Designing a nanobody against a DksA/TraR zinc finger protein

The target is a DksA/TraR C4-type zinc finger domain-containing protein from the Terrabacteria group, possibly one domain of a longer chain.

Target sequence: MEATKISELRRALEQRQTEIQAEVDRMGDEIRSIGQDQGDEKGSLGNHFAEDGTNVTEAERLSTIGDDLREVLAQIEGAIGRLDDGTYGACQRCGKPINPERLEAFPYVAYDIDCQTILERENALRAGR

Starting nanobody: QVQLQESGGGLVQAGGSLRLSCTVSGRTSRIYAMGWFRQAAGKGREFVAAMNWFVGSAYHTDSVKGRFTISKDSAKNTMYLQMNSLKPEDTAVYYCAHLDSRVQSLDPEYFDNWGQGTQVTVSS

Structure prediction before any mutation:
Amino acid sequence: MEATKISELRRALEQRQTEIQAEVDRMGDEIRSIGQDQGDEKGSLGNHFAEDGTNVTEAERLSTIGDDLREVLAQIEGAIGRLDDGTYGACQRCGKPINPERLEAFPYVAYDIDCQTILERENALRAGR
Amino acid sequence: QVQLQESGGGLVQAGGSLRLSCTVSGRTSRIYAMGWFRQAAGKGREFVAAMNWFVGSAYHTDSVKGRFTISKDSAKNTMYLQMNSLKPEDTAVYYCAHLDSRVQSLDPEYFDNWGQGTQVTVSS
Repeated sequence: MEATKISELRRALEQRQTEIQAEVDRMGDEIRSIGQDQGDEKGSLGNHFAEDGTNVTEAERLSTIGDDLREVLAQIEGAIGRLDDGTYGACQRCGKPINPERLEAFPYVAYDIDCQTILERENALRAGR
Repeated sequence: QVQLQESGGGLVQAGGSLRLSCTVSGRTSRIYAMGWFRQAAGKGREFVAAMNWFVGSAYHTDSVKGRFTISKDSAKNTMYLQMNSLKPEDTAVYYCAHLDSRVQSLDPEYFDNWGQGTQVTVSS
């Protein structure tokens, strides 16, 4: 990969980090706002949180999305490392080249699509289903 | 499950413009990407454009770059495809699609939810 291409890709990845971190921060603020509303409601938090599923479900949804975004941040750090050590574009599970269109759309992915699907399946089994 | 509904298709002369909309309903629990695909008569579904919903980054296939722009309105839960400088070869059924970002692919095989499609016809 040419040095000019590496530099452009690094800049794009760093810009993506900034954008994702901002989204994580906004979601953290929203989760804290939900917690304040629940904390202000004396006596109902312990009695009604299961019955007020809208607030609990929304906080859980935002927390899960936030976790996904933090994982993308970690993937970006990994991709920058692979640019630096010359292994960018090779699947970190099987060693095969990652489809160029996949890398254009998702420049931080570490795995080809088949290996990513296997890893997602393995994660689901570990979560107890 | 999310549900997707396209609108905005129609008949337009070459050089004209259309704006497609895709309204997303239902609850998402993960990050995701949204995409536009098209299918001309007798052909397979072809990737047109995609965006990461929570980040807003966008990707367009080469044949539409500079003419089509994917965008969203998060408050309305709606994705758009602004199509300018339309050509007869853009004639197709346009589909919006949802991808669970854990897989992160542009291959239609991996998209898990699809709209019903909206016809775009570009006459010469």

The site spans target helices bearing Arg16, Asp68, Leu69, Val72, Glu104, Ala105 and Ile113, and a loop from Phe106 to Val109. Numbering runs sequentially along each chain, without an antibody scheme. All structures and binding effects here are computed predictions and may be mistaken. Each candidate is made from, and compared with, the best design so far, called the parent sequence.

Problem: What do F54Y and Y59T do in the nanobody's CDR2?

Solution: They are predicted to strengthen binding, and this candidate becomes the parent sequence. The pose shifts, moving the ring at 54 from target Ile65 to Leu69 and Val72. The smaller Thr59 keeps target Glu104 but leaves Ala105, and binder Asn52 gains a hydrogen bond to target Tyr108. The benefit may come from this overall reseating.

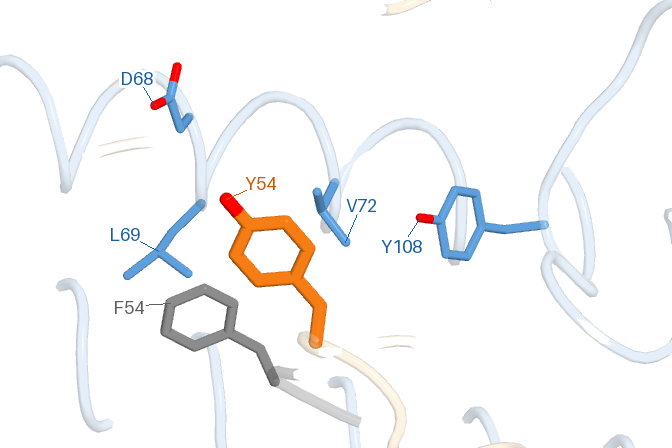
F54Y near target Asp68, Leu69, Val72 and Tyr108, with the old binder overlaid on the new pose, the old side chain gray, the new orange and the target blue. These views use one predicted model apiece and draw its polar contacts as dashes; a bond that most other predictions lack is treated as absent in the text.

Problem: How does a candidate with A33P, T59A and S105R fare?

Solution: It is predicted to weaken binding greatly and yields no reliable pose. The original residues touch target Phe106, Glu104 and Ile113, respectively. Proline may distort CDR1, or arginine may crowd Ile113, but the cause is uncertain.

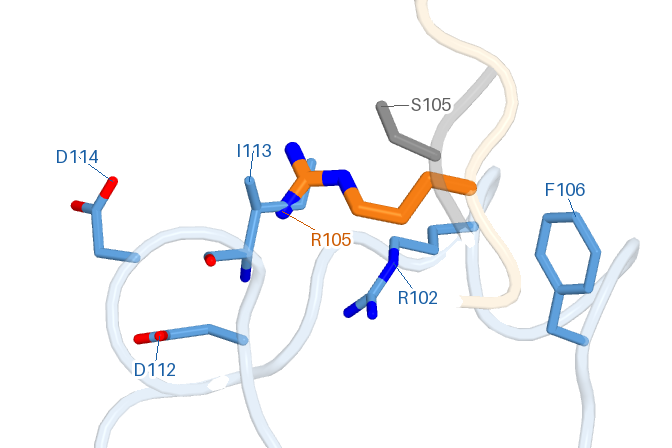
S105R overlaid on the earlier pose, near target Arg102, Phe106 and Ile113.

Problem: What follows from Y54Q, S57N and Q104Y?

Solution: Predicted binding is about unchanged, so the parent sequence stays. Gln54 loses target Val72 but makes a backbone hydrogen bond to Arg16. Asn57 keeps the bond to the target's Glu104 backbone and loses that to Ala105. Tyr104 in CDR3 hydrogen-bonds to target Gln75 instead of Tyr108. These trades seem to cancel.

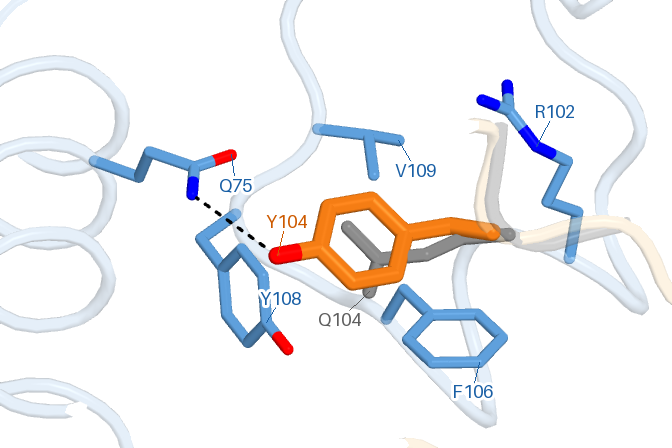
Q104Y among target Gln75, Arg102, Phe106, Tyr108 and Val109.

Problem: What happens with N52Y and A58S in CDR2?

Solution: The pair is predicted to weaken binding sharply. Asn52 hydrogen-bonds to target Tyr108 and the Ala105 backbone, whereas Tyr52 only rests against Phe106. Position 58 hardly touches the target before or after, so losing the compact amide is the likelier cause.

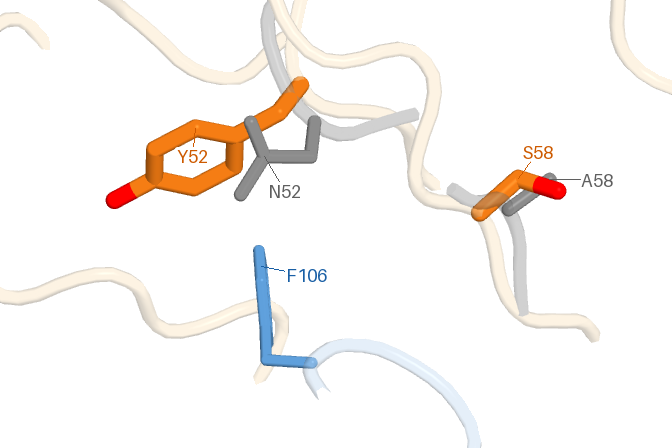
N52Y and A58S with target Phe106, the old binder overlaid on the new pose.

Problem: What is the effect of Y32L, S57R and Y110F?

Solution: Together they are predicted to weaken binding severely, with no dependable pose. Binder Tyr32 and Tyr110 only graze the target, while Ser57 bonds to its backbone at Glu104 and Ala105. A long, charged arginine may fit poorly there, though the tyrosine substitutions could also matter.

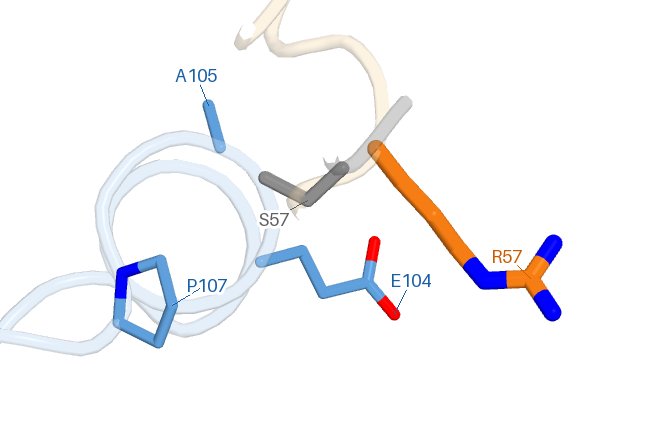
S57R beside target Glu104, Ala105 and Pro107.

Problem: How do Y54L, V55I and S57W affect the interface?

Solution: They leave predicted binding much the same and are not kept. Leu54 still covers target Leu69 and Val72, and Ile55 stays against Pro107 and Tyr108. Trp57 exchanges hydrogen bonds for packing on target Ala12, Leu13, Arg16 and Pro107, so bulk can evidently fit there.

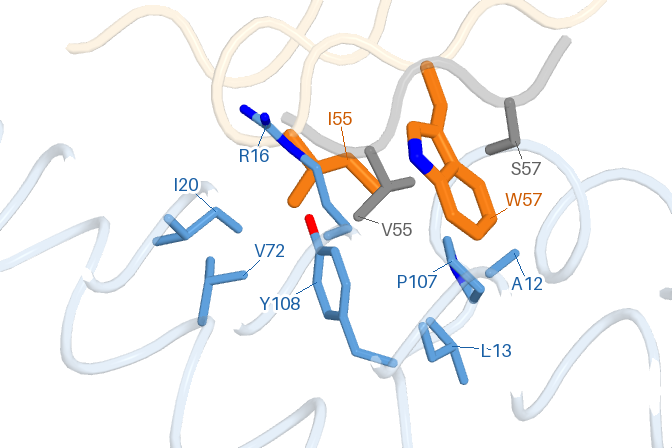
V55I and S57W near target Ala12, Leu13, Arg16, Ile20, Pro107 and Tyr108.

Problem: What comes of Y54G with Y110R?

Solution: This candidate is predicted to weaken binding greatly, and its placement is uncertain. Glycine has no side chain to cover target Leu69 and Val72, and arginine brings charge near the nonpolar Ile113. Either could be responsible.

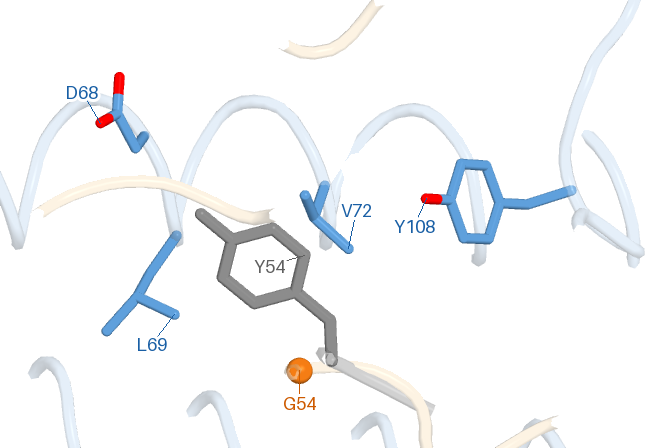
Y54G overlaid on the earlier pose, near target Asp68, Leu69, Val72 and Tyr108.

Problem: What do N52F, G56E and L106F bring?

Solution: They are predicted to weaken binding substantially, and no trustworthy pose emerges. Phenylalanine cannot make binder Asn52's side-chain hydrogen bonds. The other substitutions replace a flexible glycine near target Arg16 and enlarge a leucine lying on Ala105 and Phe106.

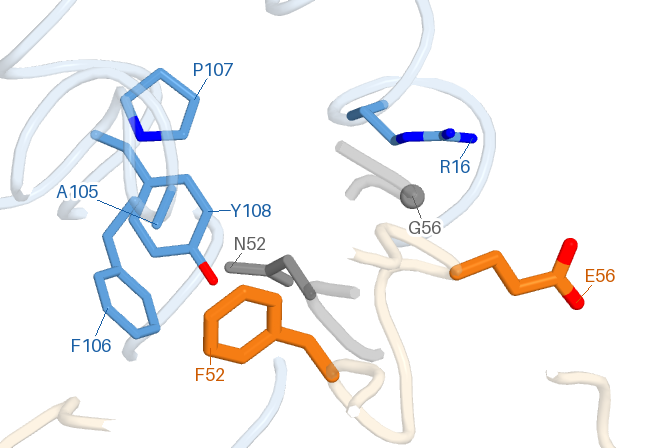
N52F and G56E near target Arg16, Ala105, Phe106 and Tyr108.

Problem: How does the nanobody respond to S29Y, W53S and V55I?

Solution: The combination is predicted to strengthen binding and becomes the parent sequence. In CDR1, Tyr29 lies against target Thr64 and Ile65, which serine only brushes, plausibly burying more surface. Ile55 retains valine's contacts with target Arg16, Pro107 and Tyr108 but loses Ile76. Neither residue at 53 makes steady contact. No substitution can be credited alone.

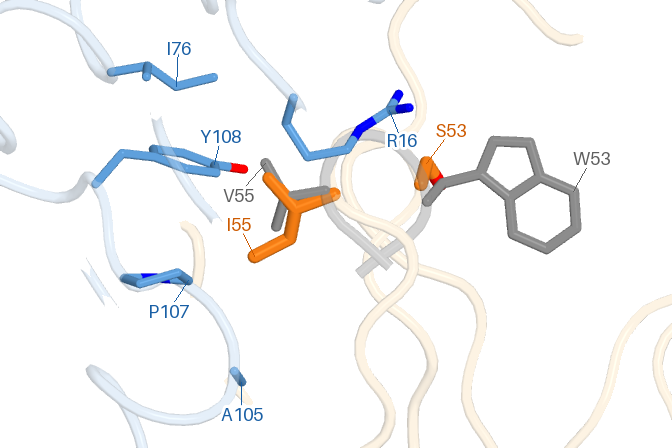
V55I and W53S with target Arg16, Ile76, Pro107 and Tyr108.

Problem: What results from Y54F, A58D and T59I?

Solution: The set is predicted to weaken binding heavily, leaving no credible pose. Asp58 brings negative charge near target Glu104, and Ile59 removes a hydroxyl beside that same acid. These seem likelier causes than Phe54, which keeps a ring suited to target Leu69 and Val72.

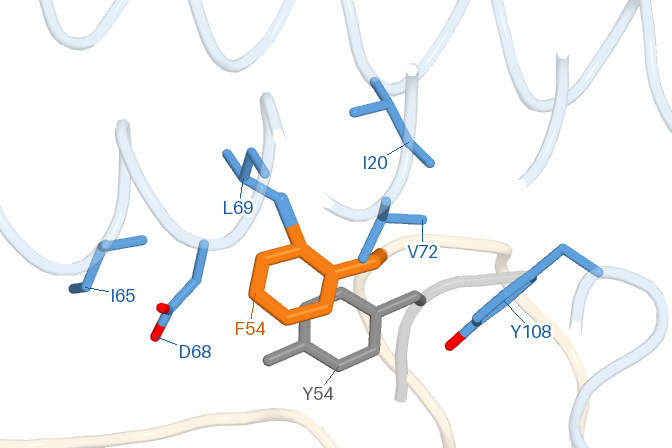
Y54F near target Ile65, Asp68, Leu69, Val72 and Tyr108.

Problem: What about N52M with Q104Y?

Solution: These are predicted to weaken binding by a wide margin. Met52 touches target Phe106 but loses asparagine's bonds to Ala105 and Tyr108. Tyr104 keeps most of glutamine's contacts, though not its bond to Tyr108. Since Q104Y appears earlier in a neutral candidate, suspicion falls on N52M.

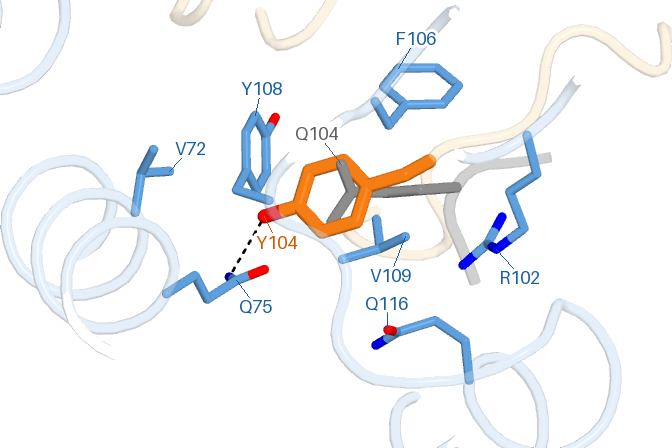
Q104Y with target Gln75, Arg102, Phe106, Tyr108 and Val109.

Problem: What do S105E and L106R do in CDR3?

Solution: They are predicted to weaken binding drastically, with no settled pose. Binder Ser105 sits against target Ile113, and Leu106 against Glu101, Ala105 and Phe106. Charged side chains may be costly to bury on this partly nonpolar surface.

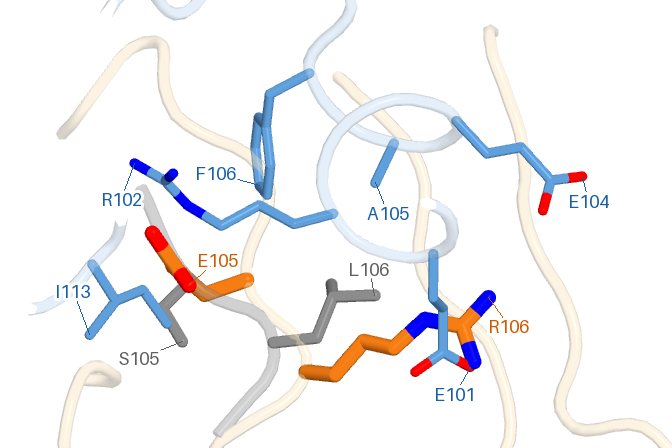
S105E and L106R overlaid on the earlier pose, near target Glu101, Ala105, Phe106 and Ile113.

Problem: Where do S57P, T59A and L106I lead?

Solution: The trio is predicted to weaken binding strongly. The pose shifts, and Ile106 leaves target Ala105 and Phe106, touching Glu101 and Arg102. Pro57 meets target Arg16, while Ala59 keeps threonine's neighbors. Binder Tyr29 and Arg30 lose contact with target Thr64 and Asp68, respectively, so altered loop shapes may be unseating CDR1.

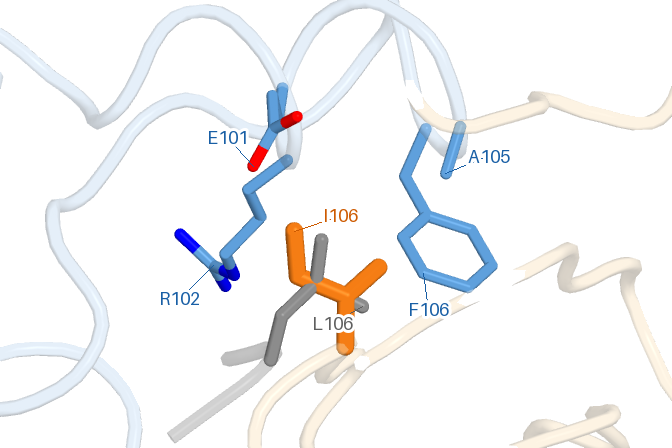
L106I beside target Glu101, Arg102, Ala105 and Phe106.

Problem: What is the result of L99I and L106F?

Solution: A large weakening of binding is predicted. Ile99 loses leucine's contact with target Phe106, and the new ring at binder position 106 keeps target Ala105 and Phe106 but leaves Glu101. Such modest changes do not readily explain the size of the drop.

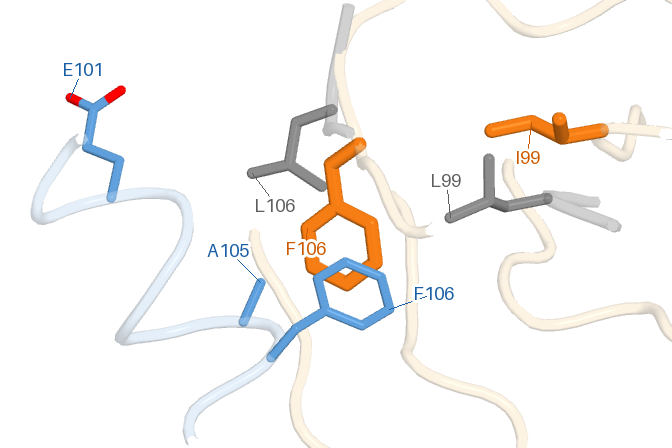
L106F and L99I near target Glu101, Ala105 and Phe106.

Problem: How do N52V, T59Q and L99F play out?

Solution: They are predicted to weaken binding considerably. In a shifted pose, Val52 and Phe99 make no steady contact, and Gln59 only skims target Glu104 and Ala105. The missing hydrogen bonds of binder Asn52 are again a plausible cause.

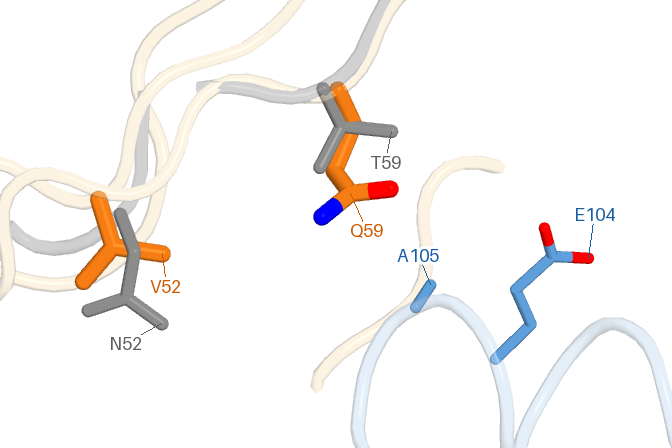
T59Q and N52V with target Glu104 and Ala105, the old binder overlaid on the new pose.

Problem: What do Y54F, L99E and D100E produce?

Solution: This candidate is predicted to strengthen binding and becomes the parent sequence. Phe54 keeps target Leu69 and Val72 and adds Asp68, while losing a backbone bond to Arg16. Binder Tyr32 gains a hydrogen bond to Asp68. Neither new glutamate steadily touches the target, so any contribution is probably indirect, and binder Leu99's contact with target Phe106 appears dispensable.

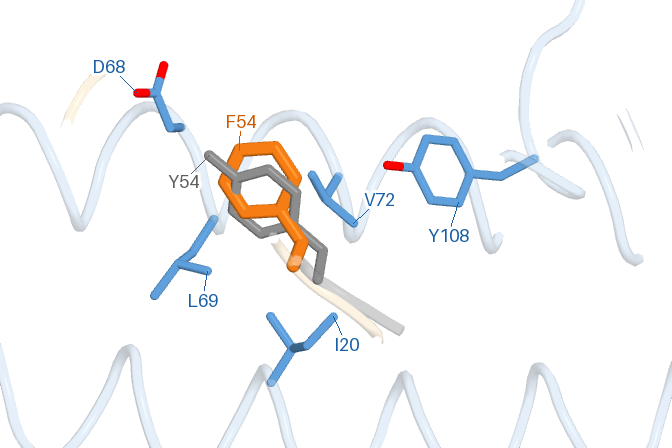
Y54F among target Ile20, Asp68, Leu69, Val72 and Tyr108.

Problem: What happens with S105A, L106T and Y110S?

Solution: They are predicted to weaken binding greatly, and no convincing pose is found. In the parent sequence, Ser105 makes little contact, Leu106 lies on target Glu101 and Arg102, and Tyr110 covers Ile113 and hydrogen-bonds to Thr117. Shortening the latter two probably strips away CDR3 packing.

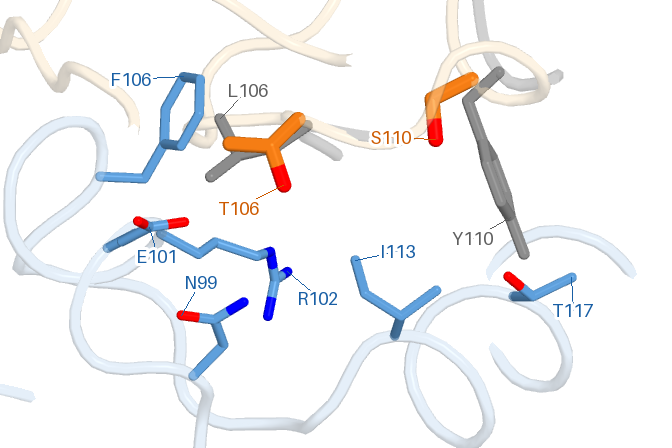
L106T and Y110S overlaid on the earlier pose, near target Glu101, Arg102, Ile113 and Thr117.

The best design overall carries S29Y, W53S, V55I, Y59T, L99E and D100E, with position 54 back at phenylalanine. It is predicted to bind far more strongly than the start, with a confidently modelled interface.

Final sequence: QVQLQESGGGLVQAGGSLRLSCTVSGRTYRIYAMGWFRQAAGKGREFVAAMNSFIGSATHTDSVKGRFTISKDSAKNTMYLQMNSLKPEDTAVYYCAHEESRVQSLDPEYFDNWGQGTQVTVSS

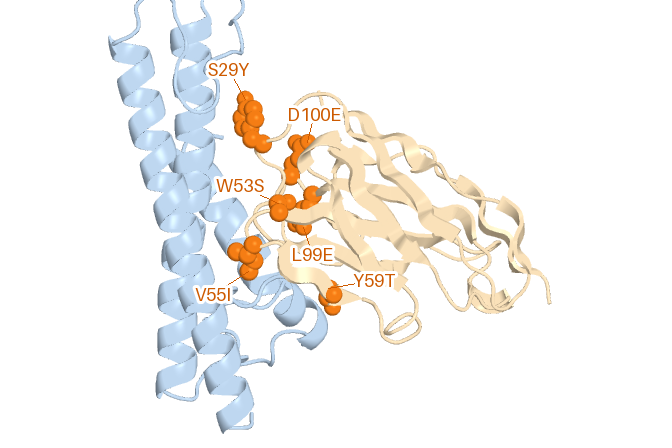
The final complex, with the target pale blue, the binder pale orange and side chains that differ from the start as orange spheres.

The predictions favor a small amide at binder position 52, bonding to target Tyr108 and the Ala105 backbone. They favor a ring at 54 over target Leu69 and Val72, though leucine and glutamine appear tolerated, and a branched nonpolar residue at 55 against Pro107 and Tyr108. Binder Tyr29 covers target Thr64 and Ile65, while Tyr32 and Arg102 supply a hydrogen bond and a salt bridge to target Asp68. Binder Thr59 and Lys65 suit the acidic target Glu104. In CDR3, the preferred arrangement keeps Gln104 against target Phe106 and Tyr108, Leu106 against Glu101 and Arg102, and Tyr110 against Ile113 and Thr117.

The predictions argue against replacing binder Asn52, Ser105, Leu106 or Tyr110, against glycine at 54 and against proline at 33 or 57. Because substitutions always come in groups, each of these individual preferences remains an inference.